Interviewer: The target is a hemerythrin-like domain-containing protein from Comamonadaceae.

Its sequence is: MISPRTQIDLFDFLDETHRQLQRHLVLLRSVVEACQVGHLDAAERLRARQVLHFFNGEARQHHLDEENHIFPVLAASSDEALVAAARRLRQDHGWLEENWLHIEPAVAAISAGNQWFDSAELLHALEVFEALYLDHLLLEESLAYPEAHKRLQAYDRAGMGREMAQRRSARPAAASA

The starting minibinder is: MSAAERLFARLKREVRRRIREARARGEDLKEEARAIRRAAWSLLKEGKVTLEEMVELDYLAQELAAQ

Co-folded model of the target and the binder:
Amino acid sequence: MISPRTQIDLFDFLDETHRQLQRHLVLLRSVVEACQVGHLDAAERLRARQVLHFFNGEARQHHLDEENHIFPVLAASSDEALVAAARRLRQDHGWLEENWLHIEPAVAAISAGNQWFDSAELLHALEVFEALYLDHLLLEESLAYPEAHKRLQAYDRAGMGREMAQRRSARPAAASA
Amino acid sequence: MSAAERLFARLKREVRRRIREARARGEDLKEEARAIRRAAWSLLKEGKVTLEEMVELDYLAQELAAQ
Repeated sequence: MISPRTQIDLFDFLDETHRQLQRHLVLLRSVVEACQVGHLDAAERLRARQVLHFFNGEARQHHLDEENHIFPVLAASSDEALVAAARRLRQDHGWLEENWLHIEPAVAAISAGNQWFDSAELLHALEVFEALYLDHLLLEESLAYPEAHKRLQAYDRAGMGREMAQRRSARPAAASA
Repeated sequence: MSAAERLFARLKREVRRRIREARARGEDLKEEARAIRRAAWSLLKEGKVTLEEMVELDYLAQELAAQ
């Protein structure tokens, strides 16, 4: 069990999620390429399930982490470049989520052993998704994370950690009360 | 070993060298790792490395910078 400690650096957690995003993009590409050449076996179906789980789960939570705790810090800055970056990064999340929704049905079909979709169209959608994600992560790591790190105090980080943990522990529909 | 495999091996050596030299100079290792990530991304865009290779270079840089 991971205990709450100052050693759990929330920025280290965010950075680790970026590494997991990149690894799951590699898995996603492997699955899509296997479809292109007709070599979709049990291992690739398992990888498809892993990709679905990640992009439908922690990837979405990661976007909320940033929207709730990182981007507002930049948006509150007097530096117009930081405000514009926050707006761009928030819009990127919308585009990434829309692109994932476009890709997801095909990946779900693959995980179930079906290939009813156009493989060339899927490859094109993947290439767009990859490019957008990688450019997005670079902007976050080169600008947003350092600037937020400089501006977030210990008090702010404690609140950030609580919200992140609470949001992940909330029950789906039953918790809506 | 193919020419692509030799290039990738050389790129890994270069990542290790850059981090080692930055450490010896007392430079900001996180910033050096970010510069390496940008360079790896450029190689991907130029078609010189695969997505998996780019990610491995980035991971290696981050791992070394964290030591």

Designer: All structures and binding outcomes here are computational predictions, not measurements.

Interviewer: What happens in the first trial, with Arg37→Asn in the binder's second helix?

Designer: The swap is predicted to be damaging. Neither this variant nor the starting design can be placed reliably on the target, so contacts cannot explain why. The starting design remains the baseline, the best so far, on which the next swap is made.

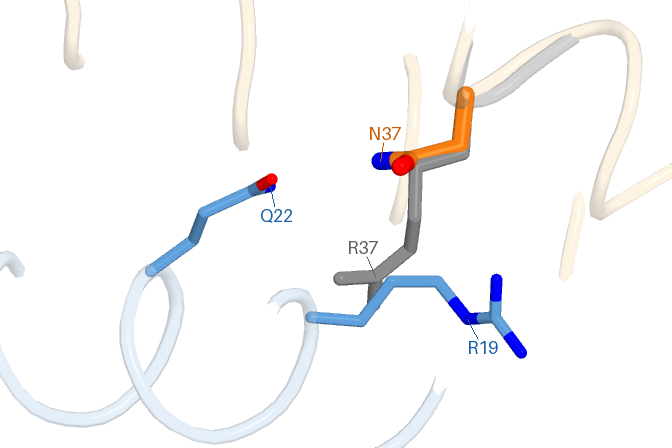
Binder swap Arg37→Asn, with the old binder overlaid on the new pose, the old side chain gray, the new one orange, and target Arg19 and Gln22 blue. The close-ups each come from a single predicted structure, whose polar contacts are dashed; the discussion ignores those that don't recur across predictions.

Interviewer: And Asp58→Arg, in the binder's third helix?

Designer: It is inferior by the score, so Asp58 stays. The charge flips from negative to positive, but the binding arrangement is uncertain both before and after, leaving no structural explanation.

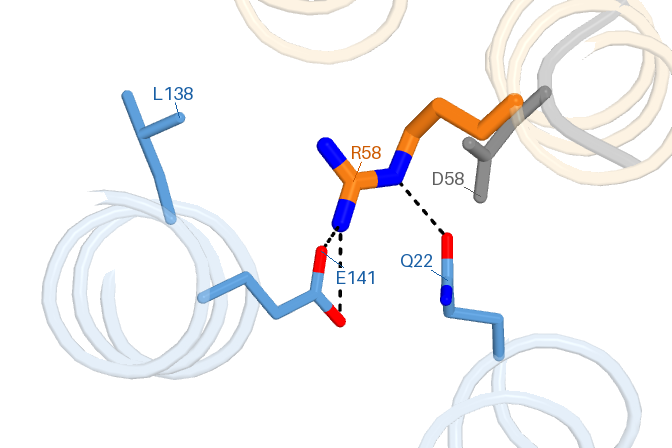
Binder swap Asp58→Arg, with target Gln22, Leu138 and Glu141.

Interviewer: What about its neighbour, with Tyr59→Asp?

Designer: Predicted affinity rises sharply. With tyrosine the binder has no dependable placement, whereas with aspartate it has a defined pose in which Asp59 forms a salt bridge with target Arg23. That pairing of opposite charges plausibly helps locate the third helix. This variant becomes the baseline.

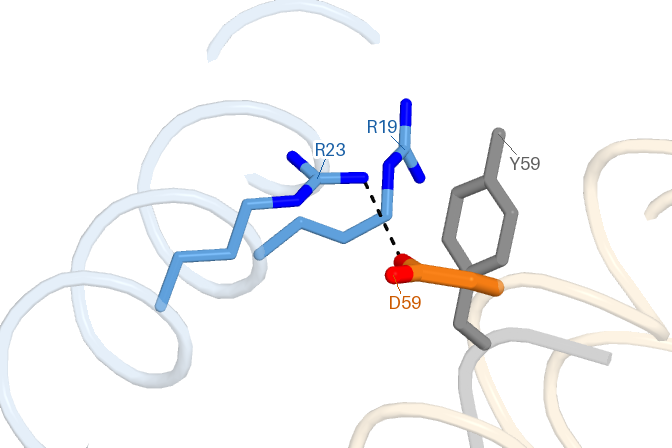
Binder swap Tyr59→Asp, with target Arg19 and Arg23.

Interviewer: How does Leu51→Tyr fare, near the start of that helix?

Designer: It is predicted to be very damaging. The binder's leucine rests against a hydrophobic patch made of target Leu25, Val26 and Leu134, and with tyrosine the pose becomes uncertain. The patch may have trouble accommodating a larger, rigid ring with a polar tip. Leu51 is kept.

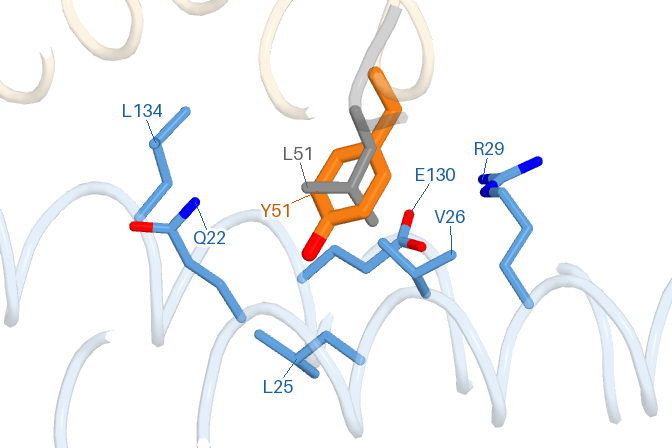
Binder swap Leu51→Tyr, with target Gln22, Leu25, Val26, Arg29, Glu130 and Leu134.

Interviewer: One turn along the binder, what does Val55→Phe do?

Designer: That variant is predicted to bind far more weakly. Valine fits against target Gln22 and Val26, while phenylalanine leaves the complex without a convincing arrangement. I would infer that there is too little room for an aromatic ring between these helices. The baseline holds.

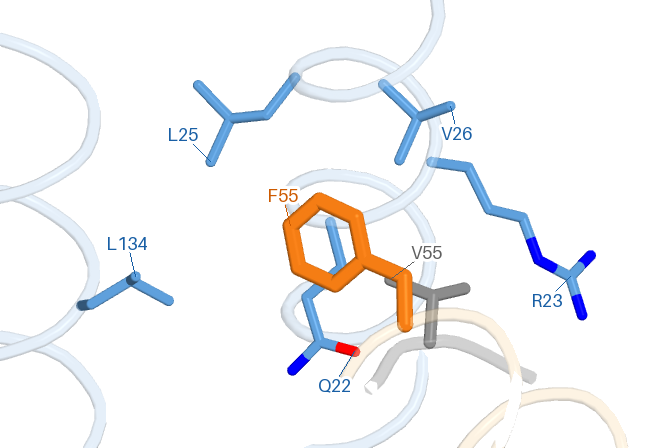
Binder swap Val55→Phe, with target Gln22, Arg23, Leu25, Val26 and Leu134.

Interviewer: Back on the binder's second helix, what comes of Arg37→Glu?

Designer: Predicted affinity falls steeply. In the baseline, Arg37 lies against target Glu141 and forms a salt bridge with it, despite being near the positive charge of target Arg19. With glutamate, no reliable pose emerges. Turning attraction to Glu141 into repulsion probably outweighs any relief near Arg19, and the arginine stays.

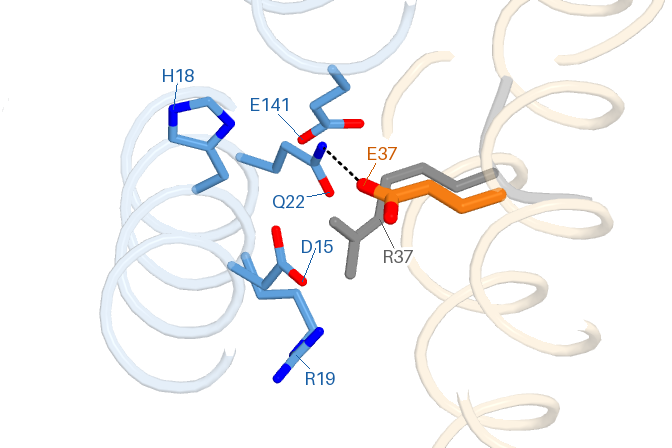
Binder swap Arg37→Glu, with target Asp15, His18, Arg19, Gln22 and Glu141.

Interviewer: What if the binder takes Asp59→Gly?

Designer: The result is far inferior by the score. The salt bridge to target Arg23 disappears, and glycine makes no lasting contact in its place. Its flexible backbone may also loosen the third helix, a cost this trial cannot separate from the lost charge. Asp59 is retained.

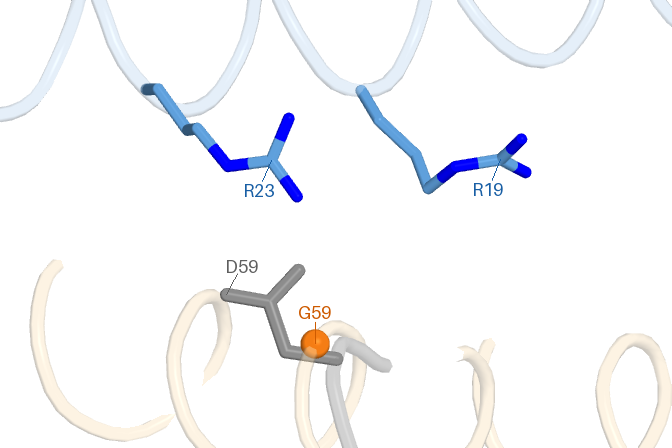
Binder swap Asp59→Gly, with target Arg19 and Arg23.

Interviewer: And Val55→Ala, on the same helix?

Designer: Binding is predicted to weaken, though less severely than with phenylalanine. Alanine only grazes target Gln22 and Val26, where valine sits snugly. Together, the swaps suggest a size preference, with alanine too small and phenylalanine too large. The binder keeps valine.

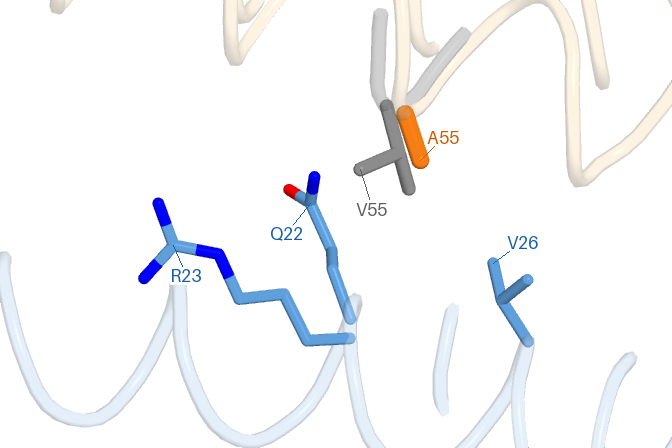
Binder swap Val55→Ala, with target Gln22, Arg23 and Val26.

Interviewer: How about Glu52→Arg, early in the binder's third helix?

Designer: It is predicted to be tolerated, with essentially no change. Both side chains lean on target Val26, and neither forms a salt bridge with the target, so charge seems to matter little here. With no clear gain, the baseline keeps Glu52.

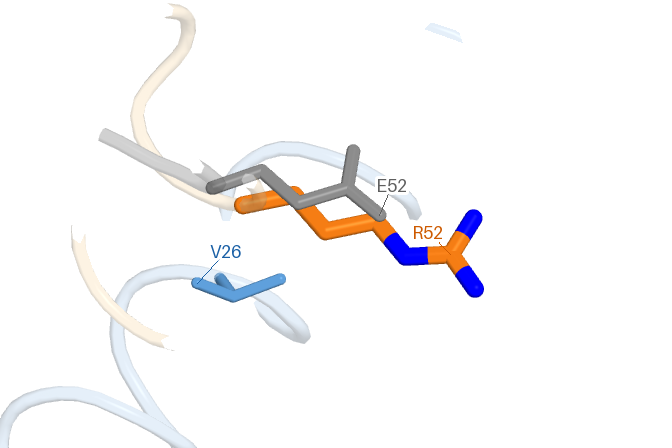
Binder swap Glu52→Arg, with target Val26.

Interviewer: What does Lys45→Leu do at the end of the binder's second helix?

Designer: It brings a large fall in predicted affinity. Lysine forms a salt bridge with target Asp135, but leucine merely brushes that residue and target Leu138. Binder Arg37 picks up a hydrogen bond to target Gln22, apparently too little compensation. The position seems to need lysine's reach and positive charge, and the swap is dropped.

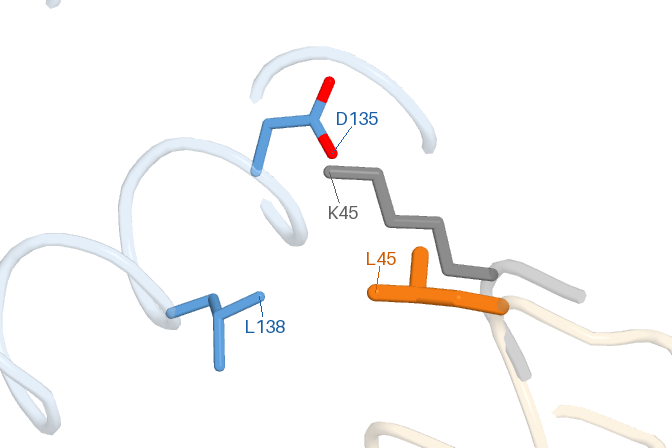
Binder swap Lys45→Leu, with target Asp135 and Leu138.

Interviewer: And next door in the binder, Leu44→Lys?

Designer: This one is predicted to be advantageous. Lysine lies against target Leu134 just as leucine does, presumably using its hydrocarbon stem. Elsewhere, binder Leu51 gains contact with target Arg29, and binder Met54 with target Leu134. Lys44 makes no salt bridge to the target, so the benefit may come indirectly, from a shift in the surrounding packing. It joins Asp59 in the baseline.

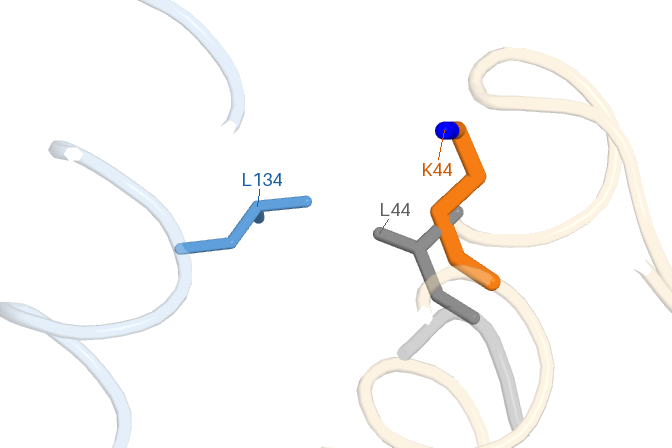
Binder swap Leu44→Lys, with target Leu134.

Interviewer: How does Met54→His, in the binder's third helix, compare with that baseline?

Designer: By the score it is much inferior, so Met54 remains. Methionine nestles against target Gln22 and Leu134. Histidine trades that packing for a hydrogen bond to Gln22, and binder Arg37 loses a salt bridge it makes to target Asp15 in the baseline. A flexible, nonpolar chain appears to fill this space better than a polar ring.

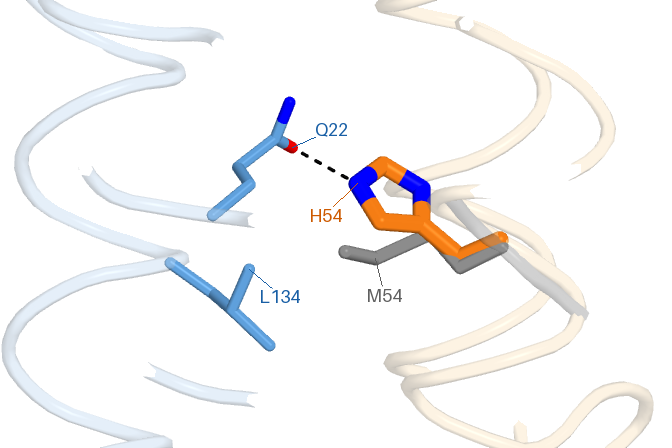
Binder swap Met54→His, with target Gln22 and Leu134.

Interviewer: What is the outcome of Asp59→Trp in the binder?

Designer: It is predicted to bind much more weakly. In the current baseline, Asp59 forms salt bridges with target Arg19 and Arg23. Tryptophan rests against both and hydrogen-bonds to target Gln22, but cannot pair with their charges. Salt bridges from binder Lys30 to target Asp12 and from binder Arg37 to target Asp15 also vanish, although Arg37 escapes the like charge of Arg19. Aspartate stays, and its advantage over tyrosine, glycine and tryptophan suggests that negative charge matters here.

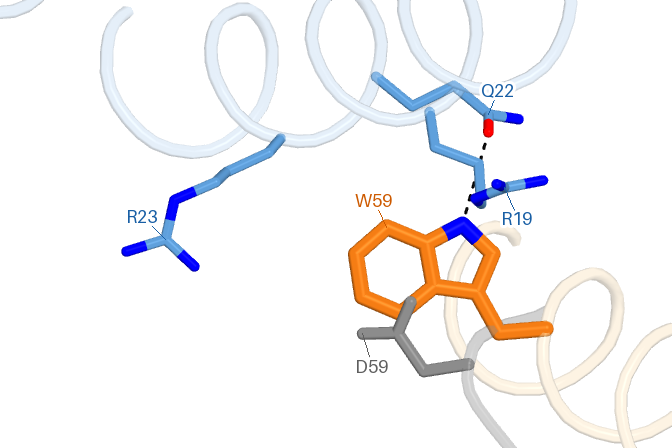
Binder swap Asp59→Trp, with target Arg19, Gln22 and Arg23.

Interviewer: And Trp41→Lys, in the binder's second helix?

Designer: Predicted affinity rises. Tryptophan hydrogen-bonds to target Gln22 and contacts target Leu137, Leu138 and Glu141. Lysine preserves the hydrogen bond and the leucine contacts, reaches target Leu134, and forms a salt bridge with Glu141. A nonpolar stem with a charged tip seems well suited to leucines bordered by an acid.

Other contacts shift too. Binder Arg37 gains packing against target Asp15 and Glu141, as does binder Asp58 against target Arg19. Meanwhile, binder Leu51 parts from target Arg29, and binder Asp59 loses its bridge to Arg19. Lys41 is carried into the baseline.

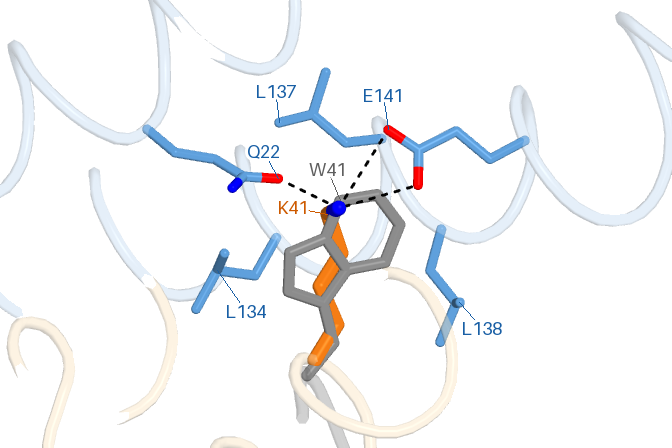
Binder swap Trp41→Lys, with target Gln22, Leu134, Leu137, Leu138 and Glu141.

Interviewer: What about Asp58→Tyr, in the binder's third helix?

Designer: The swap is predicted to be severely damaging. Aspartate sits against target Arg19 and hydrogen-bonds to target Gln22. Tyrosine keeps that bond but leans on Gln22 instead of Arg19. Binder Asp59 regains its bridge to Arg19, and binder Arg37 is no longer close to that like charge. Both shifts look helpful, so the contacts explain the loss only partly. A small acid may simply fit better beside Arg19, and Asp58 stays.

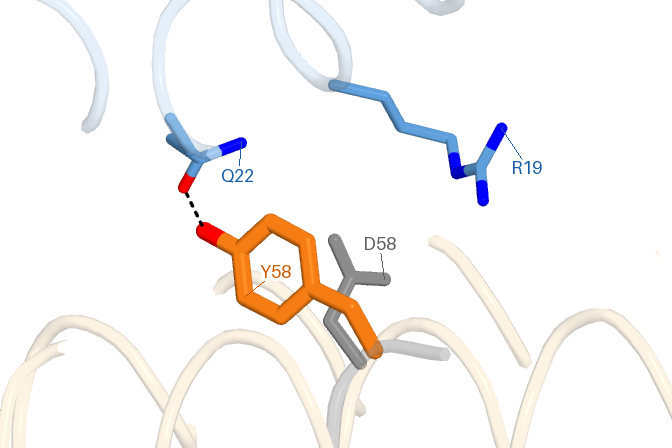
Binder swap Asp58→Tyr, with target Arg19 and Gln22.

Interviewer: Which design ranks highest overall?

Designer: The one carrying Trp41→Lys/Leu44→Lys/Tyr59→Asp. It is predicted to bind far more tightly than the starting design, and its interface is modelled with confidence.

Its sequence is: MSAAERLFARLKREVRRRIREARARGEDLKEEARAIRRAAKSLKKEGKVTLEEMVELDDLAQELAAQ

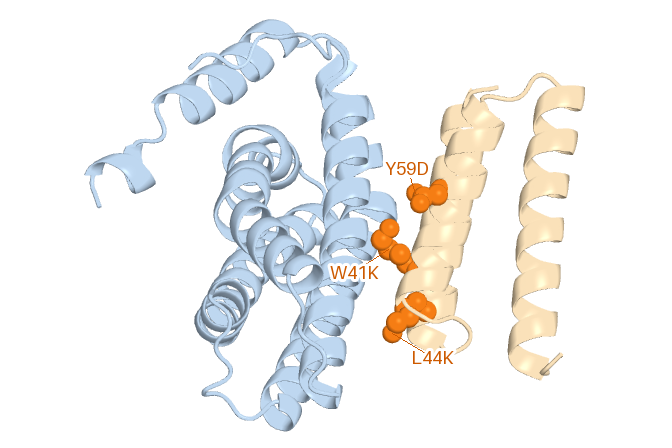
The whole final complex, with the target pale blue, the binder pale orange, and the side chains changed by Trp41→Lys/Leu44→Lys/Tyr59→Asp as orange spheres.

Interviewer: So what does this target want from a binder?

Designer: The predictions favor matched charges around a closely fitted hydrophobic patch. On the binder's second helix, that means long, positive side chains: Arg37 for target Asp15 and Glu141, Lys41 for Glu141 and the nearby leucines, and Lys45 for target Asp135. Lysine also outranks leucine at binder position 44, beside target Leu134. Binder Lys30, Arg34 and Arg38 add contacts along this face, as does Gln62 on the third helix, though no trial tests them.

On the third helix, the predictions favor moderately sized nonpolar residues, Leu51, Met54 and Val55, over target Gln22, Leu25, Val26 and Leu134. Small acids follow, with Asp58 beside target Arg19 and Gln22, and Asp59 paired with target Arg23. Binder position 52 accepts either charge.

They disfavor aromatic replacements at binder positions 51, 54, 55, 58 and 59, shrinking Val55, and removing the charge from positions 37, 45 or 59. In these models, a new hydrogen bond does not make up for lost salt bridges and packing.